The surface covered by the binder belongs to an HTH merR-type domain-containing protein from Alicyclobacillaceae and consists mostly of helices, bordered by loops. The binder is a three-helix miniprotein of 71 residues. All structures here are modeled, and every statement about binding is a prediction drawn from those models, with nothing measured.

Target sequence: MRIGEFVRTLNTTHETVRHYEQVGLLCPARDGNQKHYFDDHIQVFEIIQELKNIGFSLEDILLLFELRASVGCGSEVLIHEVKRKFANQIANLDNQIHDLTIRRDNLREMLDELSKVVPK

Starting binder sequence: NLAKLFFVLAKLIYLPPEGSPDEEYEEVMEEGAERFEELAEEVEDEDEELAEAFREVAEKLRELAERRRRQ

Co-folded model of the target and the binder:
Amino acid sequence: MRIGEFVRTLNTTHETVRHYEQVGLLCPARDGNQKHYFDDHIQVFEIIQELKNIGFSLEDILLLFELRASVGCGSEVLIHEVKRKFANQIANLDNQIHDLTIRRDNLREMLDELSKVVPK
Amino acid sequence: NLAKLFFVLAKLIYLPPEGSPDEEYEEVMEEGAERFEELAEEVEDEDEELAEAFREVAEKLRELAERRRRQ
């Protein structure tokens, strides 16, 4: 498929697709001056988007893709590195949740005090 | 959506890089599918929802192999 259909199918933008191509995460086939996207490119795009949604950087994702190419799909080395990256991201998200909980509790206390001086 | 998240994980681990021969692609997708079916059997007595998600991932990996075969 060409870029227009690829963008529509994945509900994304031309800019996002071009950015992934620039950093090397997405490598469409070429037919003369035109780029062609296949099912493999759809699968790769979906991986990138979900990992970004849970907070991985494009740099982290690229390193994982490069490791997979180097050590082989399904290898124990790859699985161990994926586990390590996921554990680190969980710890980072736990820290963010802690910080957000403090902020919410502070705001709730401020609202409670404001409610004492302003009628509902 | 448990199956969607584990399908992403399965692809991250098993999807070959661009340029892999079709036969190798199909073999790795089948290997991944078999692994996820084994995982489903290991957990089905404890967590049926998780087992069903793993079976769905296995099915999706085999669908990828079949689509590659048709290209």

The binder's first helix lies along the target's Gln43, Glu46, Ile47 and Glu50 and reaches a nonpolar patch that includes Leu51, Phe65, Val82 and Phe86. The following binder loop runs past the target's Ala69, Cys73 and Cys27, while the third helix meets its Asp39 and Asp40. Each round mutates the binder and is compared with the parent sequence, the best design up to that point.

Round 1 combines K11L and I13A in the first helix with P17K in the loop. Binder Lys11 hydrogen-bonds to the target's Gln43 and forms a salt bridge with its Glu46, while Ile13 and Pro17 rest against the target's Ile79 and Ala69, respectively. The combination is computed to be strongly unfavorable. The model cannot place this binder with confidence, so no new contacts or individual effects can be read.

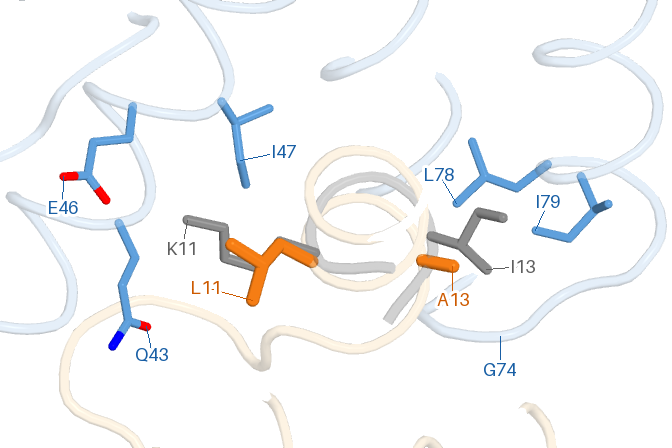
I13A and K11L near the target's Gln43, Glu46 and Ile79, with old side chains gray, new ones orange and target residues blue. The close-ups each come from a single predicted structure, whose polar contacts are dashed; some don't hold up in repeat predictions, and the text doesn't count them.

Round 2 pairs K11L with L12A. Binder Leu12, next to the salt-bridging Lys11, sits among the target's Ile47, Leu51, Leu64, Phe65, Val82 and Phe86. This pair is also computed to be strongly unfavorable. Leu11 retains only contact with the target's Ile47, and Ala12 merely grazes the patch. Lost polar bonds and lost nonpolar burial could both contribute.

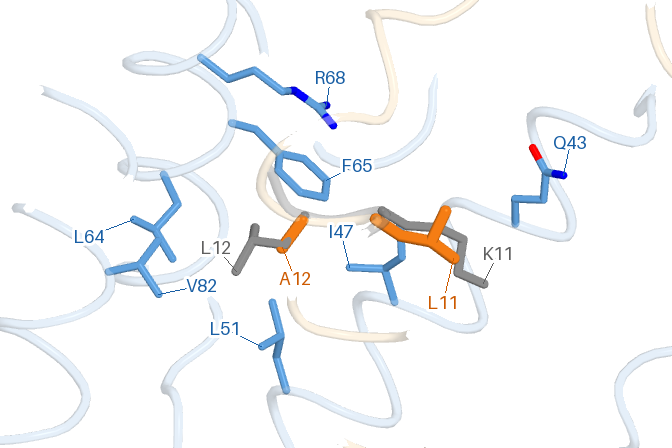
L12A and K11L with the target's Gln43, Ile47, Leu51 and Phe65.

In round 3, P16W and E18I alter the binder loop, where Pro16 touches the target's Cys73 and Glu18 its Cys27. The result is computed to be unfavorable. Trp16 stays against Cys73, but Ile18 shifts to the target's Asp40 and His41, and binder Pro17 leaves target Ala69. Either mutation may have disturbed the loop's fit.

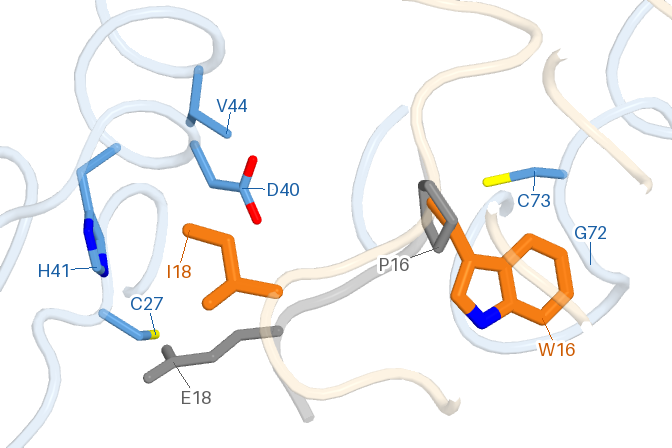
E18I and P16W with the target's Cys27, Asp40, His41 and Cys73.

Round 4 tests Y14V at the end of the first helix, where the tyrosine lies against the target's Gly74. The mutation is computed to be unfavorable. Val14 only brushes target Cys73, and binder Leu12 loses the target's Leu64 and Phe86. Glycine leaves backbone exposed, which a flat ring probably covers better than a short, branched side chain.

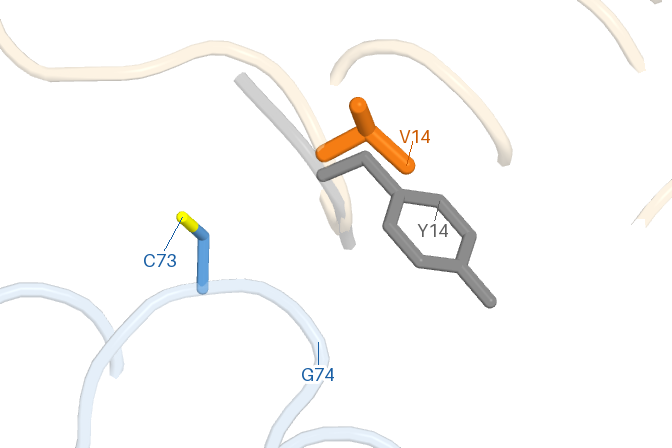
Y14V beside the target's Cys73 and Gly74.

In round 5, P16F alone replaces the loop proline that touches the target's Cys73. The change is computed to be unfavorable. Phe16 keeps that contact, but binder Pro17 again loses target Ala69. Proline restricts the backbone, so it may hold the loop in a shape that neither aromatic replacement maintains.

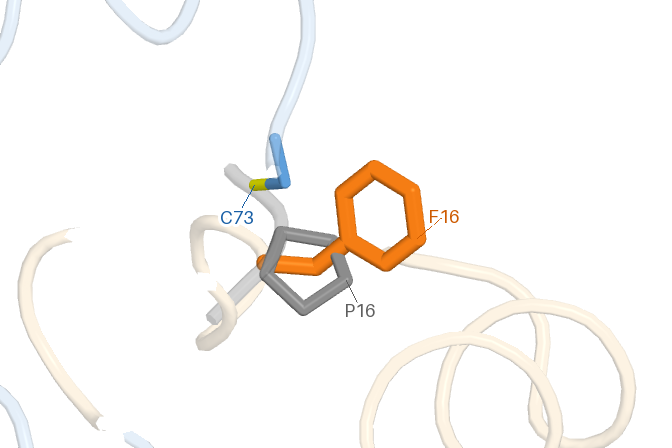
P16F beside the target's Cys73.

Round 6 removes hydroxyl groups through Y14F and Y25F. Binder Tyr14 covers the target's Gly74, and Tyr25, in the second helix, skims its Asp40. Together they are computed to be neutral, and the parent sequence stays. Phe14 still covers Gly74, while Phe25 has no lasting target contact, suggesting that the ring is what matters at position 14.

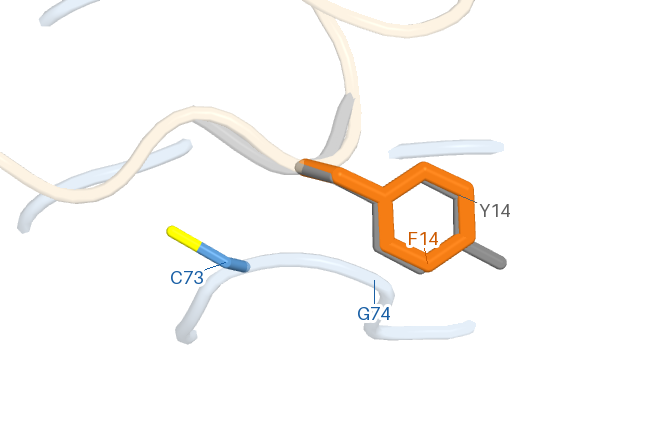
Y14F beside the target's Cys73 and Gly74.

Round 7 makes L12V, shortening the side chain that fills the target's nonpolar patch. It is computed to be neutral and is not kept. Val12 retains its backbone hydrogen bond to target Arg68 but loses the leucine's close nonpolar contacts. The contacts do not explain this tolerance, which cautions against blaming round 2 on position 12 alone.

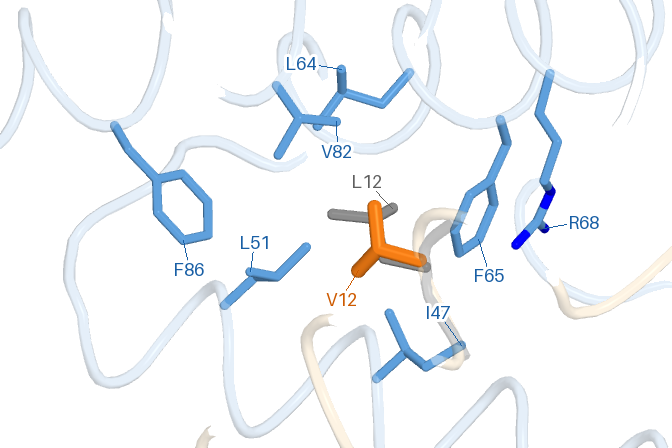
L12V facing the target's Ile47, Leu51, Phe65, Val82 and Phe86.

Round 8 introduces K11R, replacing the lysine that engages the target's Gln43, Glu46 and Ile47. The mutation is computed to be favorable and enters the parent sequence. Arg11 keeps the same partners, and binder Val28 gains contact with target Cys73. The longer reach and broader charged group of arginine may allow better geometry with Gln43 and Glu46.

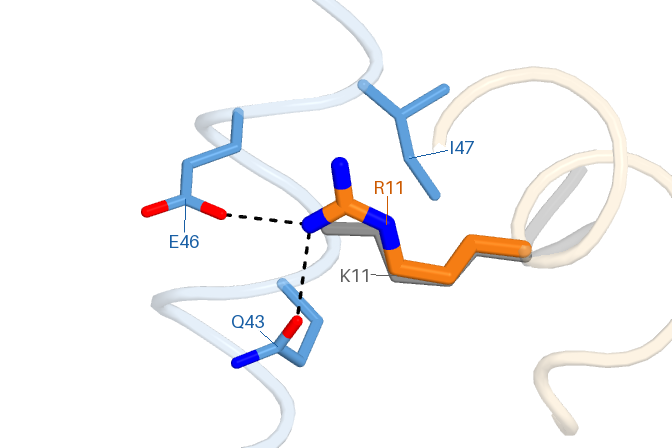
K11R with the target's Gln43, Glu46 and Ile47.

Round 9 combines E18Q with F36Y. In the current parent sequence, Glu18 hydrogen-bonds to the backbone of target Cys27 and touches the target's His41 and Val44, while Phe36, in the second helix, makes no stable target contact. The pair is computed to be favorable, and both are carried forward. Gln18 adds a hydrogen bond to the backbone of target Leu25 and rests against the neighboring Leu26, whereas Tyr36 stays off the target. An amide both donates and accepts hydrogen bonds, which plausibly suits this exposed backbone, although F36Y may contribute too.

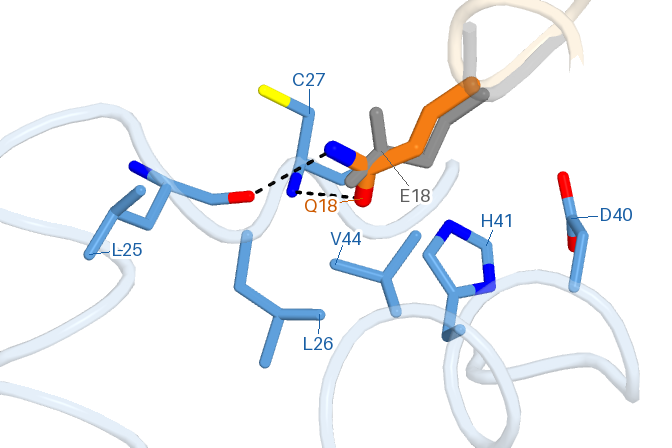
E18Q with the target's Leu25, Leu26, Cys27, His41 and Val44.

Round 10 brings together I13A, P17L and L64N. Binder Ile13 contacts the target's Leu78 and Ile79, Pro17 its Ala69, and the binder's own Leu64, in the third helix, its Gln43. The set is computed to be strongly unfavorable. Ala13 lies instead by the target's Gly74 and Ser75, the other new side chains make only glancing contact, and binder Arg11 loses its backbone bond to target Arg68. New nonpolar contacts from binder Leu5 suggest a shifted helix, with no single mutation identifiable as the cause.

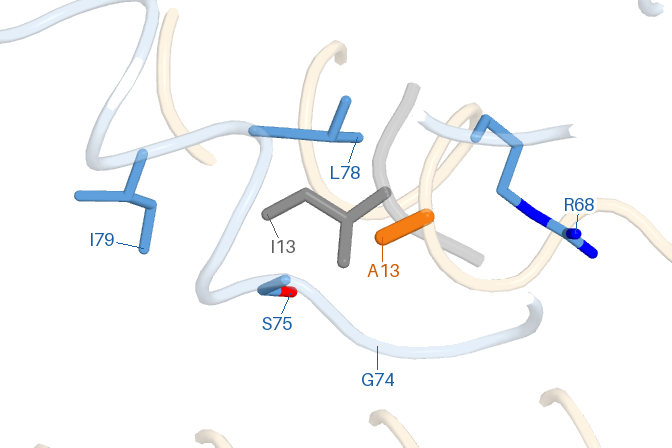
I13A with the target's Arg68, Gly74, Ser75, Leu78 and Ile79.

In round 11, Q18K replaces the glutamine bonded to the backbone of the target's Leu25 and Cys27. On its own, it is computed to be unfavorable. Lys18 touches Cys27 without those hydrogen bonds, and binder Leu15 loses target Val44. Lysine apparently cannot reproduce the amide's fit to this loop.

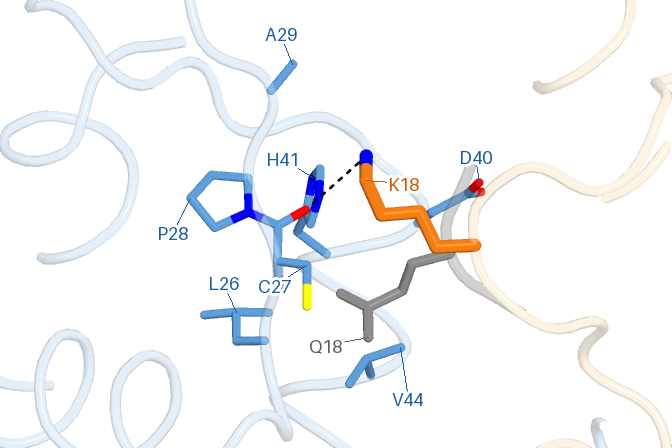
Q18K with the target's Leu26, Cys27, His41 and Val44.

Round 12 pairs I13Y with Q71E. Binder Ile13 lies against the target's Leu78 and Ile79, and the terminal Gln71 lightly touches its Phe38 and Asp39. The outcome is computed to be strongly unfavorable. Tyr13 keeps Ile79 but not Leu78, Glu71 only grazes Phe38, and binder Leu12 loses the target's Leu51 and Val82. The larger ring may displace the helix, and the added negative charge may be unwelcome near Asp39.

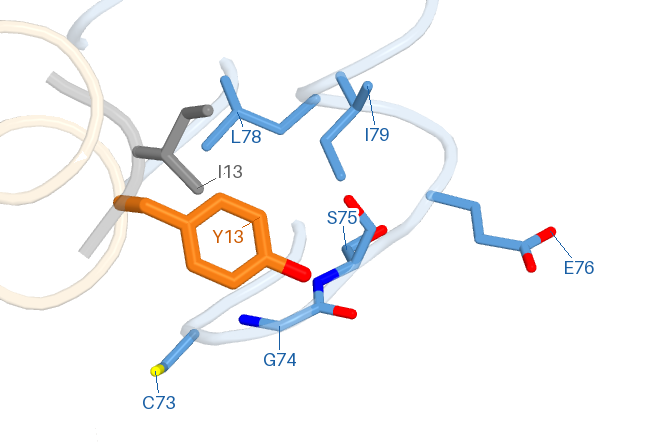
I13Y with the target's Gly74, Leu78 and Ile79.

Round 13 makes L15F and Q18D in the loop. Binder Leu15 contacts the target's Gln43 and Val44, and Gln18 bonds to the backbone around its Cys27. These mutations are computed to be unfavorable. Phe15 keeps the leucine's contacts and adds target Asp40, but Asp18 loses the hydrogen bonds. Aspartate is probably too short to reach, though a cost from the phenylalanine cannot be excluded.

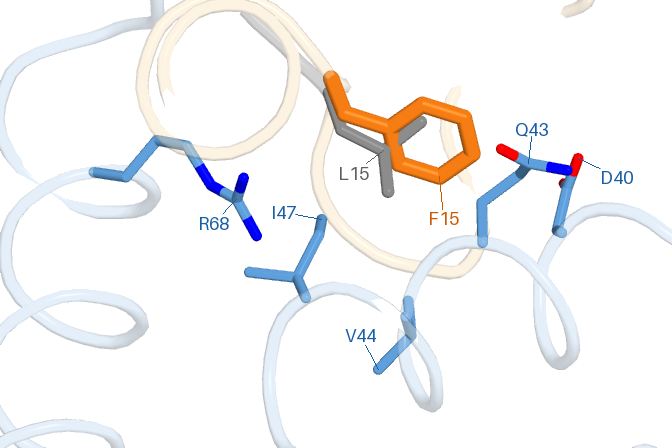
L15F with the target's Asp40, Gln43, Val44 and Arg68.

Round 14 tests R11Q, removing the charge that pairs with the target's Glu46. The substitution is computed to be unfavorable. Gln11 still rests on the target's Gln43 and Ile47 but forms neither the salt bridge nor the hydrogen bond to Gln43, and binder Leu12 and Leu15 also lose contacts. A long, positive side chain appears to help seat this whole segment.

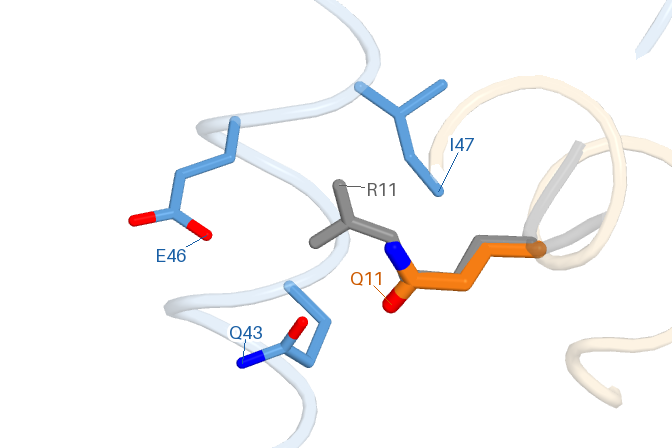
R11Q with the target's Gln43, Glu46 and Ile47.

In round 15, E31R reverses a charge in the second helix, at a position without persistent target contact. The effect is computed to be neutral, leaving the parent sequence unchanged. Arg31 reaches the backbone of target Cys73, but this peripheral hydrogen bond may gain little over bonding to water.

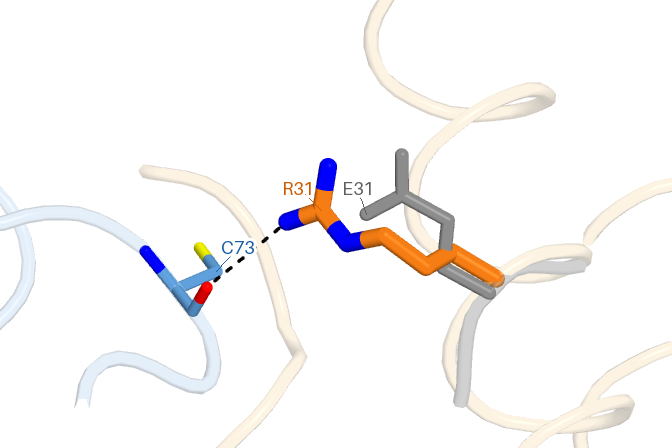
E31R near the target's Cys73.

Round 16 makes Y25F alone, where the tyrosine skims the target's Asp39 and Asp40. This too is computed to be neutral and is not retained. Phe25 has no steady partner on the target, so the hydroxyl's marginal contact seems dispensable.

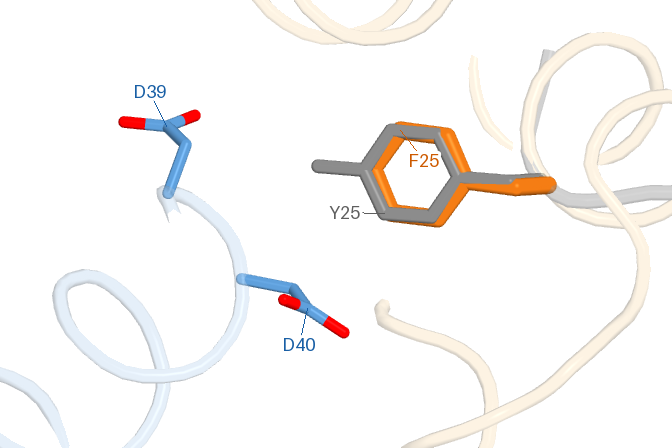
Y25F near the target's Asp39 and Asp40.

Round 17 combines K4R, V28A and E31R. In the parent sequence, Lys4 of the first helix only grazes the target's Glu50, Val28 touches its Cys73, and Glu31 has no lasting partner. The combination is computed to be favorable, and all three join the parent sequence. Arg4 forms a salt bridge with Glu50, while Ala28 and Arg31 lightly touch Cys73. The salt bridge is a plausible source of the gain, given that E31R alone is neutral, but K4R and V28A are never separated.

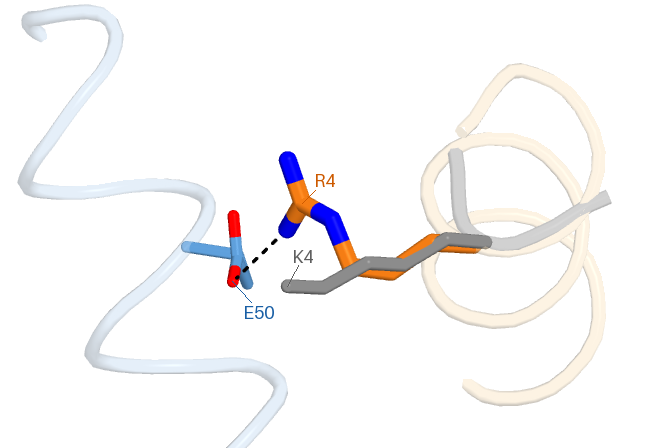
K4R with the target's Glu50.

Round 18 changes the first helix through L5I, I13F and Y14V. Binder Leu5 has no stable target contact, Ile13 meets the target's Leu78, Ile79 and Val82, and Tyr14 covers its Gly74. The set is computed to be strongly unfavorable. Ile5 remains off the target and Phe13 keeps the isoleucine's partners, but Val14 leaves Gly74 and binder Leu12 loses the target's Ile47 and Leu51. Y14V, already unfavorable alone, probably accounts for part of the loss.

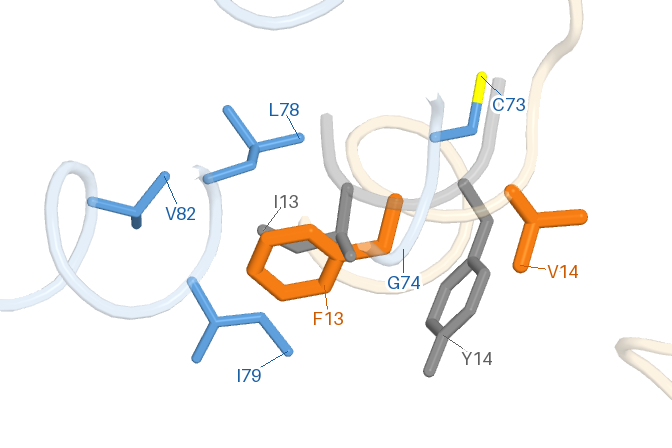
I13F and Y14V with the target's Gly74, Leu78, Ile79 and Val82.

Round 19 applies R11K, Q18E and K60R. Binder Arg11 engages the target's Gln43 and Glu46, Gln18 the backbone of its Leu25 and Cys27, and Lys60, in the third helix, has no steady target contact. The result is computed to be unfavorable. Lys11 keeps the salt bridge, but it and binder Leu12 lose their backbone bonds to target Arg68. Glu18 loses the bond to Leu25, and Arg60 stays off the target. The two reversions are the likely cause, consistent with rounds 8 and 9.

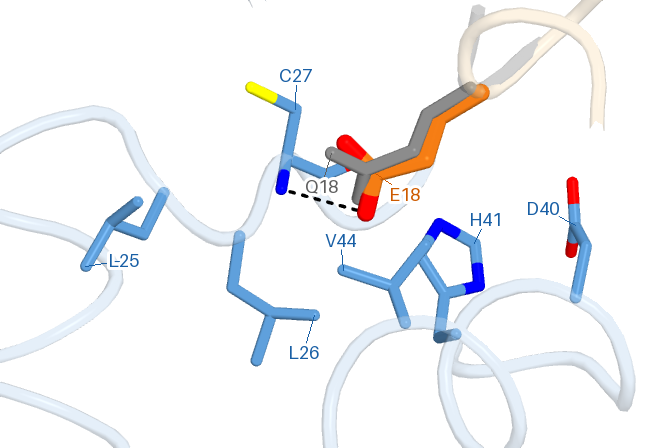
Q18E with the target's Leu25, Leu26, Cys27, His41 and Val44.

The best design overall comes from round 17 and carries K4R, K11R, E18Q, V28A, E31R and F36Y. It is computed to be far more favorable than the starting binder, and its interface is modeled with confidence.

Final binder sequence: NLARLFFVLARLIYLPPQGSPDEEYEEAMERGAERYEELAEEVEDEDEELAEAFREVAEKLRELAERRRRQ

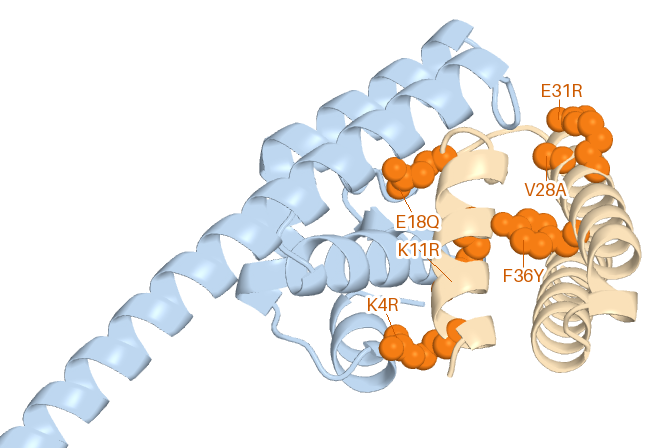
The whole final complex, with the target pale blue, the binder pale orange and side chains that differ from the start as orange spheres.

For this target, the predictions favor a binder helix with long, positive side chains facing the acidic residues: arginine at position 11 for the target's Gln43 and Glu46, and probably arginine at position 4 for its Glu50. Beside them, binder Leu12 and Ile13 cover the target's nonpolar patch, and the backbone of binder residues 11, 12 and 15 bonds to target Arg68. Valine is tolerated at position 12. Isoleucine is the safest choice at 13, since every replacement falls in a strongly unfavorable combination, although none is tested alone. Position 14 prefers an aromatic ring over target Gly74.

In the binder loop, the predictions favor proline at 16 and glutamine at 18, whose amide matches the backbone of the target's Leu25 and Cys27. They argue against an uncharged residue at 11, valine at 14, an aromatic residue at 16 and lysine at 18, and less directly against acidic residues at 18. Single changes at the peripheral binder positions 25 and 31 make little predicted difference.